The site in question on archaeal ribosomal protein eL30 poses a mixed chemical problem. Nonpolar methionine, proline and phenylalanine side chains lie among glycine-containing loops and charged residues, so a binder has to cover greasy surface while compensating any polar groups it takes out of water. All structures and binding effects here are inferred by computation, not measured.

Target sequence: MKVDVERALRRALSTGKVYLGAKRTLKALRSGDVKLVVTAVNCPEEFLEEIKRYDIPVLTYNGTNMDLGATCGKPFGVSMLAIVEPGESEILNAV

Starting nanobody (VHH): QVQLVETGGGLVQPGGSLRLSCTASGFTFSTSGMHWVRQAPGKGLEWLSGIIGSGGTAFYADSVKGRFTISRDNAKNTLYLQMNSLQPDDTAVYFCAKGNDYDGYLTFEYWGQGTQVTVSS

Predicted starting complex, target first:
Amino acid sequence: MKVDVERALRRALSTGKVYLGAKRTLKALRSGDVKLVVTAVNCPEEFLEEIKRYDIPVLTYNGTNMDLGATCGKPFGVSMLAIVEPGESEILNAV
Amino acid sequence: QVQLVETGGGLVQPGGSLRLSCTASGFTFSTSGMHWVRQAPGKGLEWLSGIIGSGGTAFYADSVKGRFTISRDNAKNTLYLQMNSLQPDDTAVYFCAKGNDYDGYLTFEYWGQGTQVTVSS
């Protein structure tokens, strides 16, 4: 069944535990809490290379960092985000 | 050199309207998040509104939602703020600001000089 990624992201933000941004995502990865990383199509390559060492599923959002930020209800860019707890969201089923 | 220039400020009566413009140069406007921020006399900065590079999604602070409309014309490198139903507590210097490229944070790397809006009878 196809997951509506935008709705699933909003639900994870409201009911789960999500870190927005590459800095917060990398910090969360180092602590071992992350279940899924979501990246924008224009996520800087240096960040994409850093997350590869953690063997965590990665979902590429079909949009830019500004699009992903807007989908998350934020007026700023989000190049990547970390799903620590999906809450009521089906986002983990998108991979 | 990055430059942001606000125009359209002035004196208006309560209940009136103004449209602010911000002309941008020195960076790729069409891919940049743009914002309006104001500073009332004796107060700190208050973020009012933001818009993504494409113009497809806009955001508003609760204090201005329903009264203010942000828009952009990427062909003219110009950001706009339509302000309706103005009240005396909207009196402030209004700044155009370019959002920072720092991921996950609402911060601004370039600012205009500001334009004064005064709402008084």

Numbering is sequential along each chain, with no antibody scheme. Each round mutates the baseline, meaning the best nanobody so far, and is compared with it.

## Round 1: G33I, D103Y

Together, G33I in CDR1 and D103Y in CDR3 are predicted to impair binding. In the baseline, G33 only grazes target M66, while D103 lies against target G21, V78 and S79 and hydrogen-bonds to the backbone of A22 and S79. Tyrosine probably cannot reproduce that compact polar fit, but the variant has no reliable pose and either mutation could be responsible. Both are dropped.

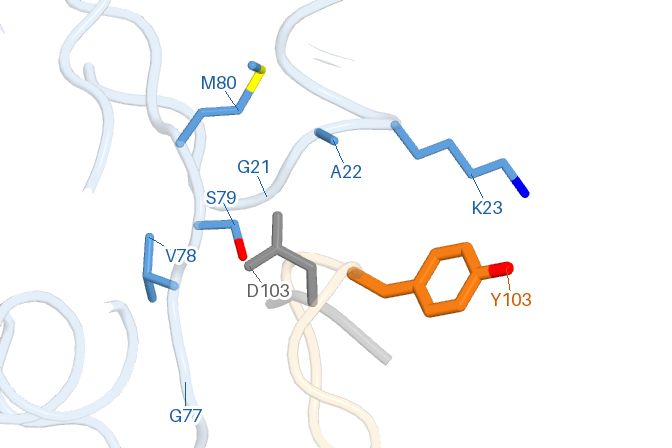
D103Y near target G21, A22, V78 and S79, with the old side chain gray, the new one orange and target residues blue. Only one of the repeated predictions is pictured each time, with dashes for its possible hydrogen bonds; only those that persist from model to model count as bonds in the text.

## Round 2: T31S, F59H, L106G

The combination of T31S, F59H and L106G is predicted to bind worse and is discarded. T31 in CDR1 hardly reaches target M66, but F59 in CDR2 covers target A70, G73, K74 and P75, and L106 in CDR3 rests on target P75 and F76. Losing nonpolar surface on both sides of the proline may be the cost, though the variant cannot be placed with confidence.

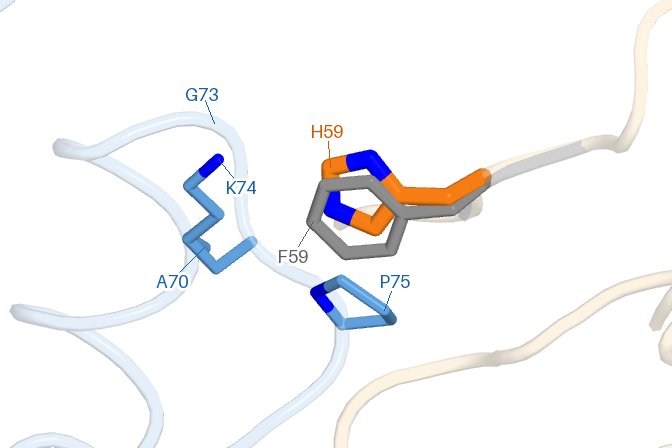
F59H laid onto the baseline pose, beside target A70, G73, K74 and P75.

## Round 3: F59R

F59R alone is predicted to destabilize the complex, so phenylalanine stays. No dependable pose emerges. A flexible cation is plausibly a poor substitute for a neutral ring against target A70 and P75, particularly with target K74 nearby.

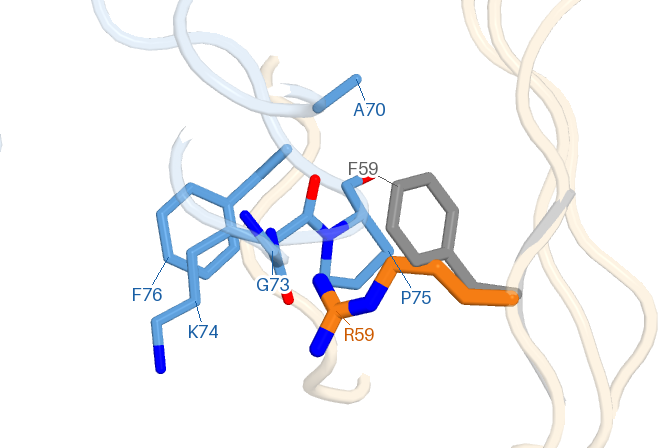
F59R laid onto the baseline pose, near target A70, K74, P75 and F76.

## Round 4: G33L, G104I

With G33L and G104I, the nanobody is predicted to bind worse, and the baseline stands. The backbone of G104 in CDR3 hydrogen-bonds to target R24 and to the backbone of target G77. A bulky hydrophobe there might disturb the loop, or leucine at 33 might crowd its surroundings. Without a credible pose, both remain guesses.

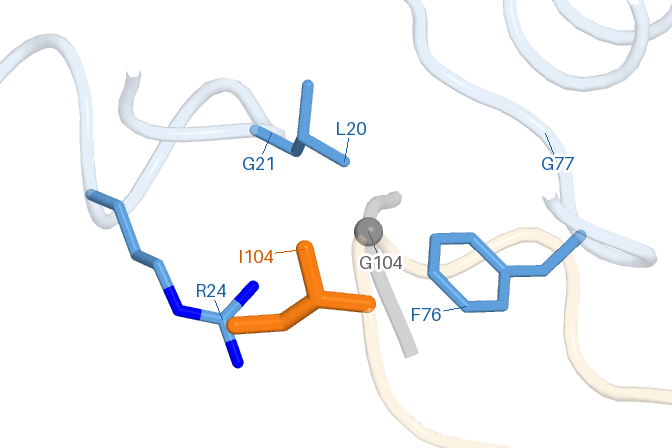
G104I overlaid on the baseline pose, with target L20, G21, R24, F76 and G77.

## Round 5: I52L, Y105E, L106Y

Making I52L, Y105E and L106Y together is predicted to impair binding, and none is kept. All three alter packing in the baseline: I52 in CDR2 on target M66, Y105 in CDR3 on target R24, and L106 on target P75 and F76. The variant's placement is uncertain, so its contacts cannot identify the cause.

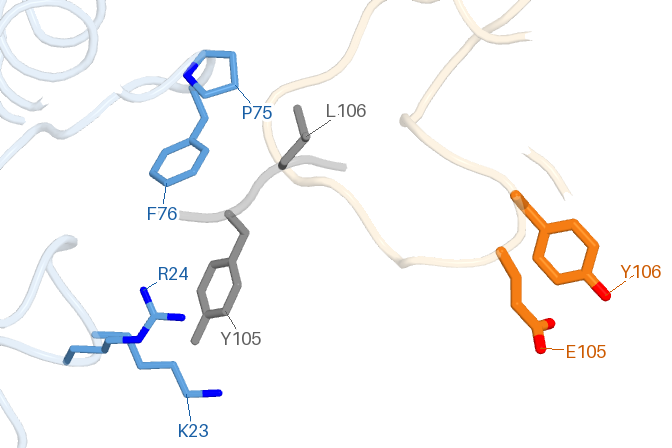
Y105E and L106Y overlaid on the baseline pose, with target K23, R24, P75 and F76.

## Round 6: Y102R, Y105D

The CDR3 pair Y102R and Y105D is predicted to improve binding and becomes the baseline. Y102 has no steady partner, whereas R102 lies against target P44 and forms a salt bridge with target E46. D105 gives up tyrosine's packing on target R24 and only brushes R24 and F76.

Elsewhere, binder I52 gains target A70 and binder D101 gains target M66, while binder G104 loses its hydrogen bond to target G77. Better charge matching and resettled packing could both contribute.

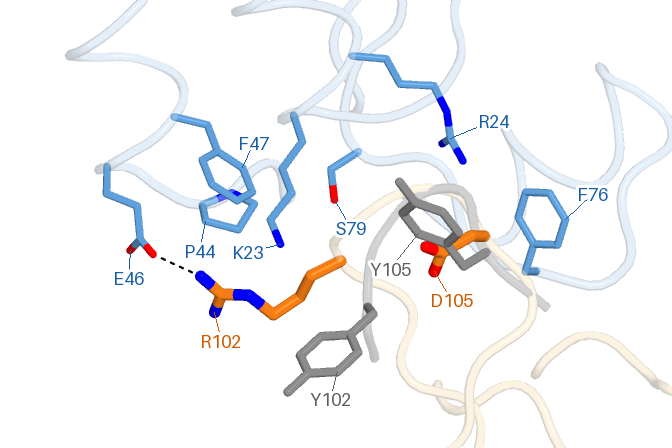
Y102R and Y105D with target R24, P44, E46 and F76.

## Round 7: D103T, D105E

D103T plus D105E is predicted to destabilize the complex and is set aside. In this baseline, D103 forms a salt bridge with target K23, which neutral threonine cannot make. D105E preserves the charge near target R24, making the lost acid at 103 the likelier culprit, but neither mutation is isolated and the new pose is unreliable.

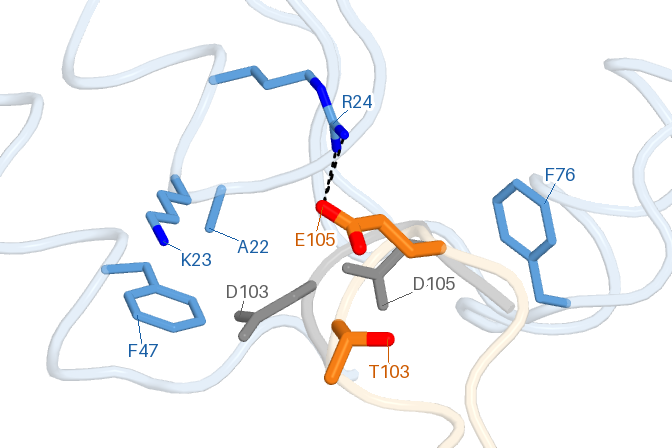
D103T and D105E with target A22, K23, R24 and F76.

## Round 8: I52A, L106F

The variant carrying I52A and L106F is predicted to bind far worse and is rejected. Alanine removes most of the side chain that covers target M66 and A70, while phenylalanine adds bulk where L106 meets target F76. A gap in one place and crowding in another would explain the result, although there is no trustworthy pose to check.

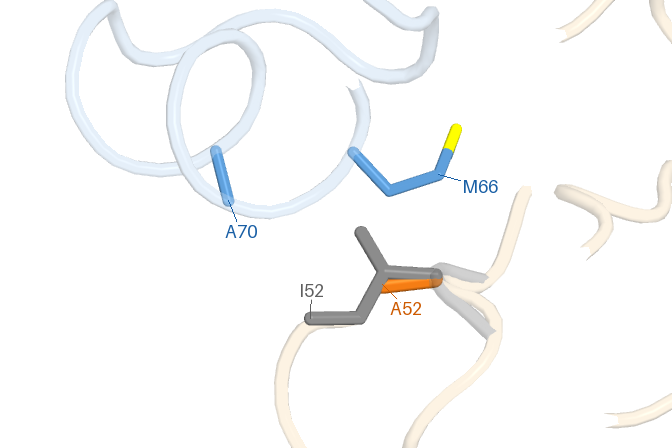
I52A laid onto the baseline pose, beside target M66 and A70.

## Round 9: F29I, G55R, R102Y

F29I, G55R and the reversion R102Y are together predicted to stabilize the complex, and all carry forward. Position 29 in CDR1 has no steady target contact before or after. In CDR2, R55 reaches target E6 for a salt bridge where glycine has no partner. Y102 keeps target P44 but gives up the bridge to target E46, so that bridge appears dispensable.

Binder I52 also extends its packing to target G69, P75 and F76. The gain may come from this broader coverage, the new charge pair, or both.

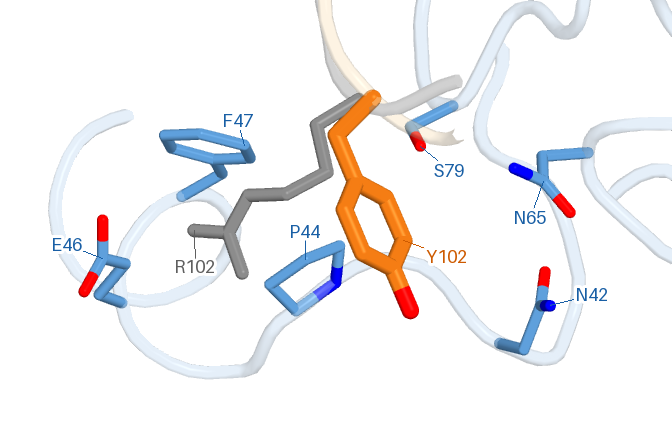
R102Y with target N42, P44, E46 and N65.

## Round 10: G33S, I52T, D105Y

Combining G33S, I52T and D105Y is predicted to impair binding, so the baseline holds. S33 adds only glancing contacts. I52 spans target M66, G69, A70, P75 and F76, but the smaller, more polar threonine retains only P75. Y105 packs against target R24 in place of the salt bridge that D105 now makes, and binder L106 loses target P75. Both the thinner packing and the lost charge pair are plausible costs.

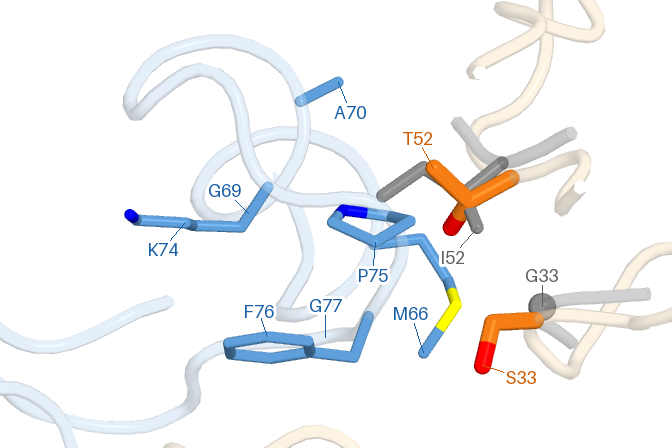
I52T and G33S with target M66, G69, A70, P75 and F76.

## Round 11: L106G

On its own, L106G is predicted to leave binding about unchanged, and it is not adopted. Leucine's packing on target P75 and F76 shrinks to a light touch on F76. Target R24 also loses its hydrogen bond to binder G104 and its salt bridge with binder D105. The contacts do not explain why this costs so little, but leucine seems inessential in this baseline.

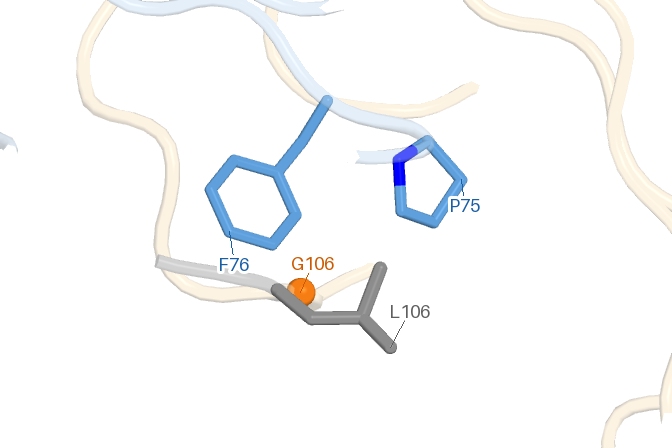
L106G beside target P75 and F76.

## Round 12: L106I

L106I is predicted to bind worse, so leucine remains. Both isomers contact target P75 and F76, but binder Y102 loses target P44. Since glycine is tolerated, the trouble is probably shape: branching next to the backbone may shift CDR3.

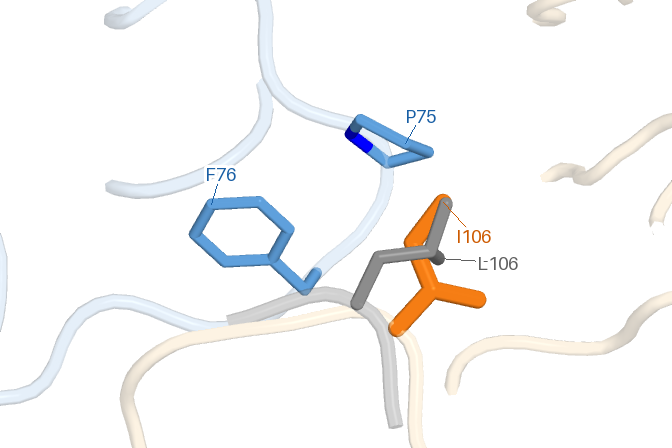
L106I beside target P75 and F76.

## Round 13: T57I, L106Y

Pairing T57I in CDR2 with L106Y is predicted to destabilize the complex, and neither is retained. Position 57 still meets target A70, and 106 still meets target P75 and F76. The losses lie elsewhere: binder I52 leaves target G69, binder D101 leaves target M66, and binder G104 no longer hydrogen-bonds to target R24. The larger side chains may keep their own contacts at their neighbours' expense.

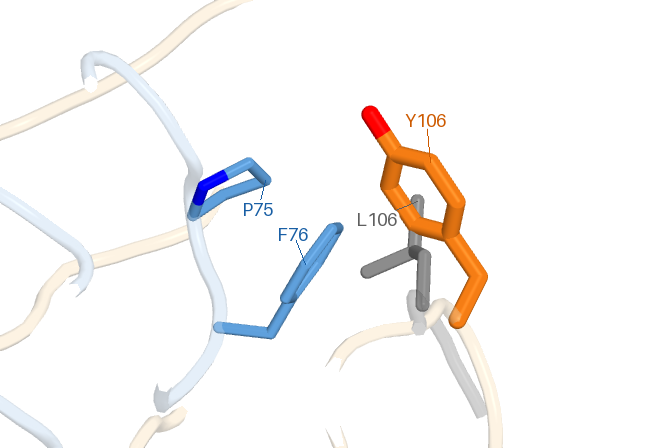
L106Y beside target P75 and F76.

## Round 14: D105E

D105E by itself is predicted to improve binding and joins the baseline. Either acid forms a salt bridge with target R24, and the hydrogen bond from binder G104 to that arginine disappears. Glutamate's extra methylene may allow a more relaxed geometry, though the contacts alone do not show why it is favored. Its presence in rounds 5 and 7 illustrates how companion mutations or a different background can hide a useful residue.

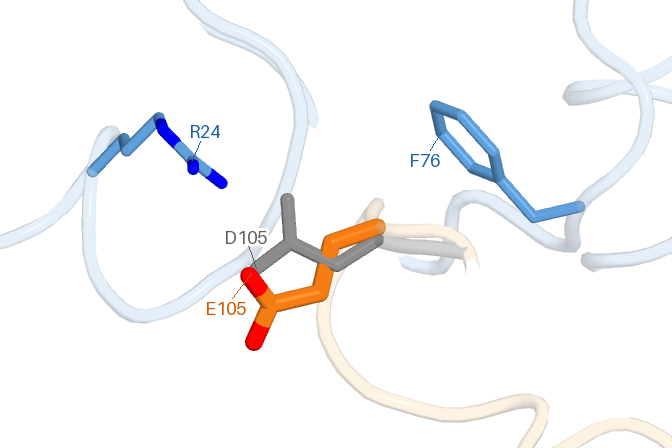
D105E with target R24 and F76.

## Round 15: F59V

F59V is predicted to make little difference to binding, and F59 stays. Valine keeps target P75 but loses G73 and K74, and the pose shifts. Binder Y102 gains a backbone hydrogen bond with target G77, and binder D103 engages target N65 and G77, while binder I52 loses target G69 and F76. These changes may roughly cancel. Taken with round 3, this suggests that nonpolar character matters more at 59 than the ring does, although the baselines differ.

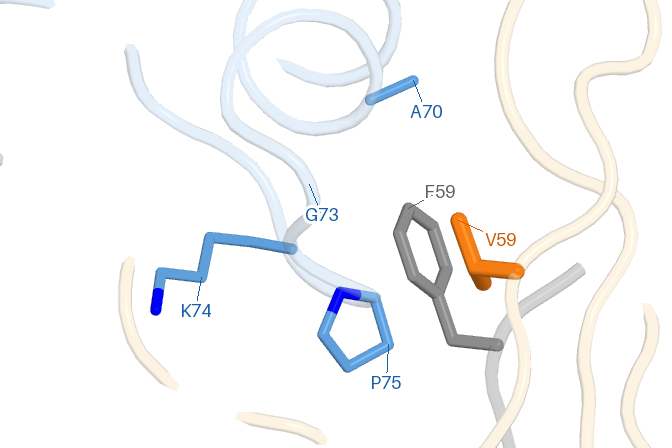
F59V with target A70, G73, K74 and P75.

## Round 16: G33S, G104D

With G33S and G104D, the nanobody is predicted to bind far better, and both are kept. S33 merely skims target M66 and P75. G104 only brushes the target's loops, whereas D104 settles against target G21, V78 and S79, hydrogen-bonding to the backbone of A22 and S79 and to the S79 side chain. Binder Y102 gains target N65 and binder L106 gains packing on target F76, while binder I52 loses target G69.

D104 occupies the niche that D103 holds in the starting design. A short carboxylate suits backbone NH groups and a serine hydroxyl, accepting hydrogen bonds that the isoleucine side chain of round 4 cannot. It is the likely source of the gain, but a contribution from S33 is not excluded.

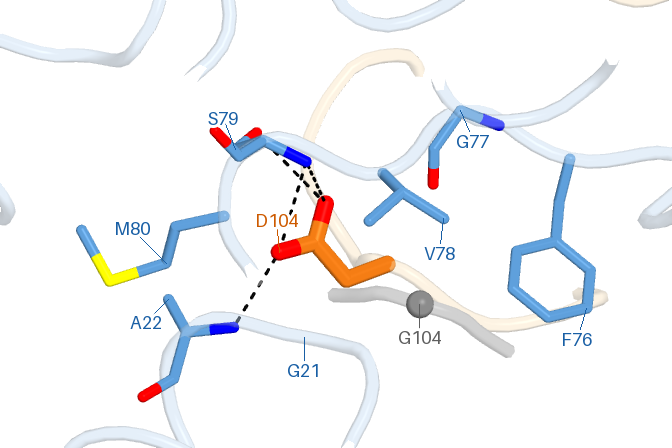
G104D with target G21, A22, V78 and S79.

## What this target wants

The best design carries F29I, G33S, G55R, G104D and Y105E. It is predicted to bind far better than the start, with a confidently modelled interface.

Its sequence: QVQLVETGGGLVQPGGSLRLSCTASGFTISTSSMHWVRQAPGKGLEWLSGIIGSRGTAFYADSVKGRFTISRDNAKNTLYLQMNSLQPDDTAVYFCAKGNDYDDELTFEYWGQGTQVTVSS

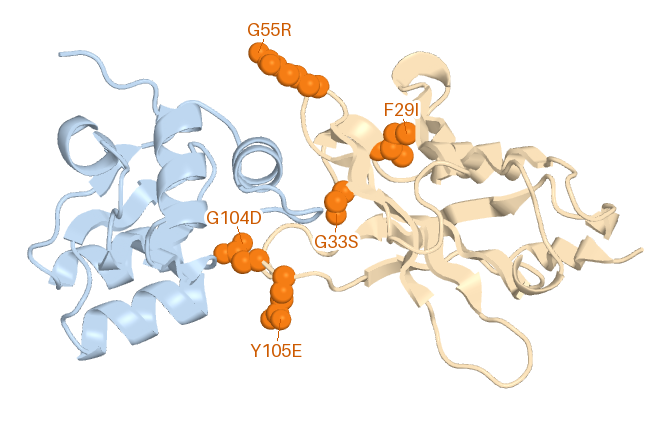
The whole final complex, with the target pale blue, the binder pale orange and side chains that differ from the start as orange spheres.

The predictions favor nonpolar cover over target M66, A70, P75 and F76. Binder I52 spans that patch, with H35, framework W47 and F59 around the proline, T57 on the alanine and L106 on the phenylalanine. Beside it, they favor an aspartate at binder position 104 to meet the backbone of target A22 and S79.

Around this core, binder S54 hydrogen-bonds to target D67, binder D101 engages target N65 and M66, and binder Y102 lies on target P44 and N65. Glutamate is preferred to aspartate at 105, and arginine at 55 belongs to a favorable combination, though neither salt bridge persists as a steady contact in the final model.

The predictions argue against arginine at 59 and isoleucine at 106. Less directly, because the evidence comes from combined mutations, they also disfavor small or polar replacements at 52, aromatic rings at 106, bulky hydrophobes at 33 or 104, and removing the acid at 103.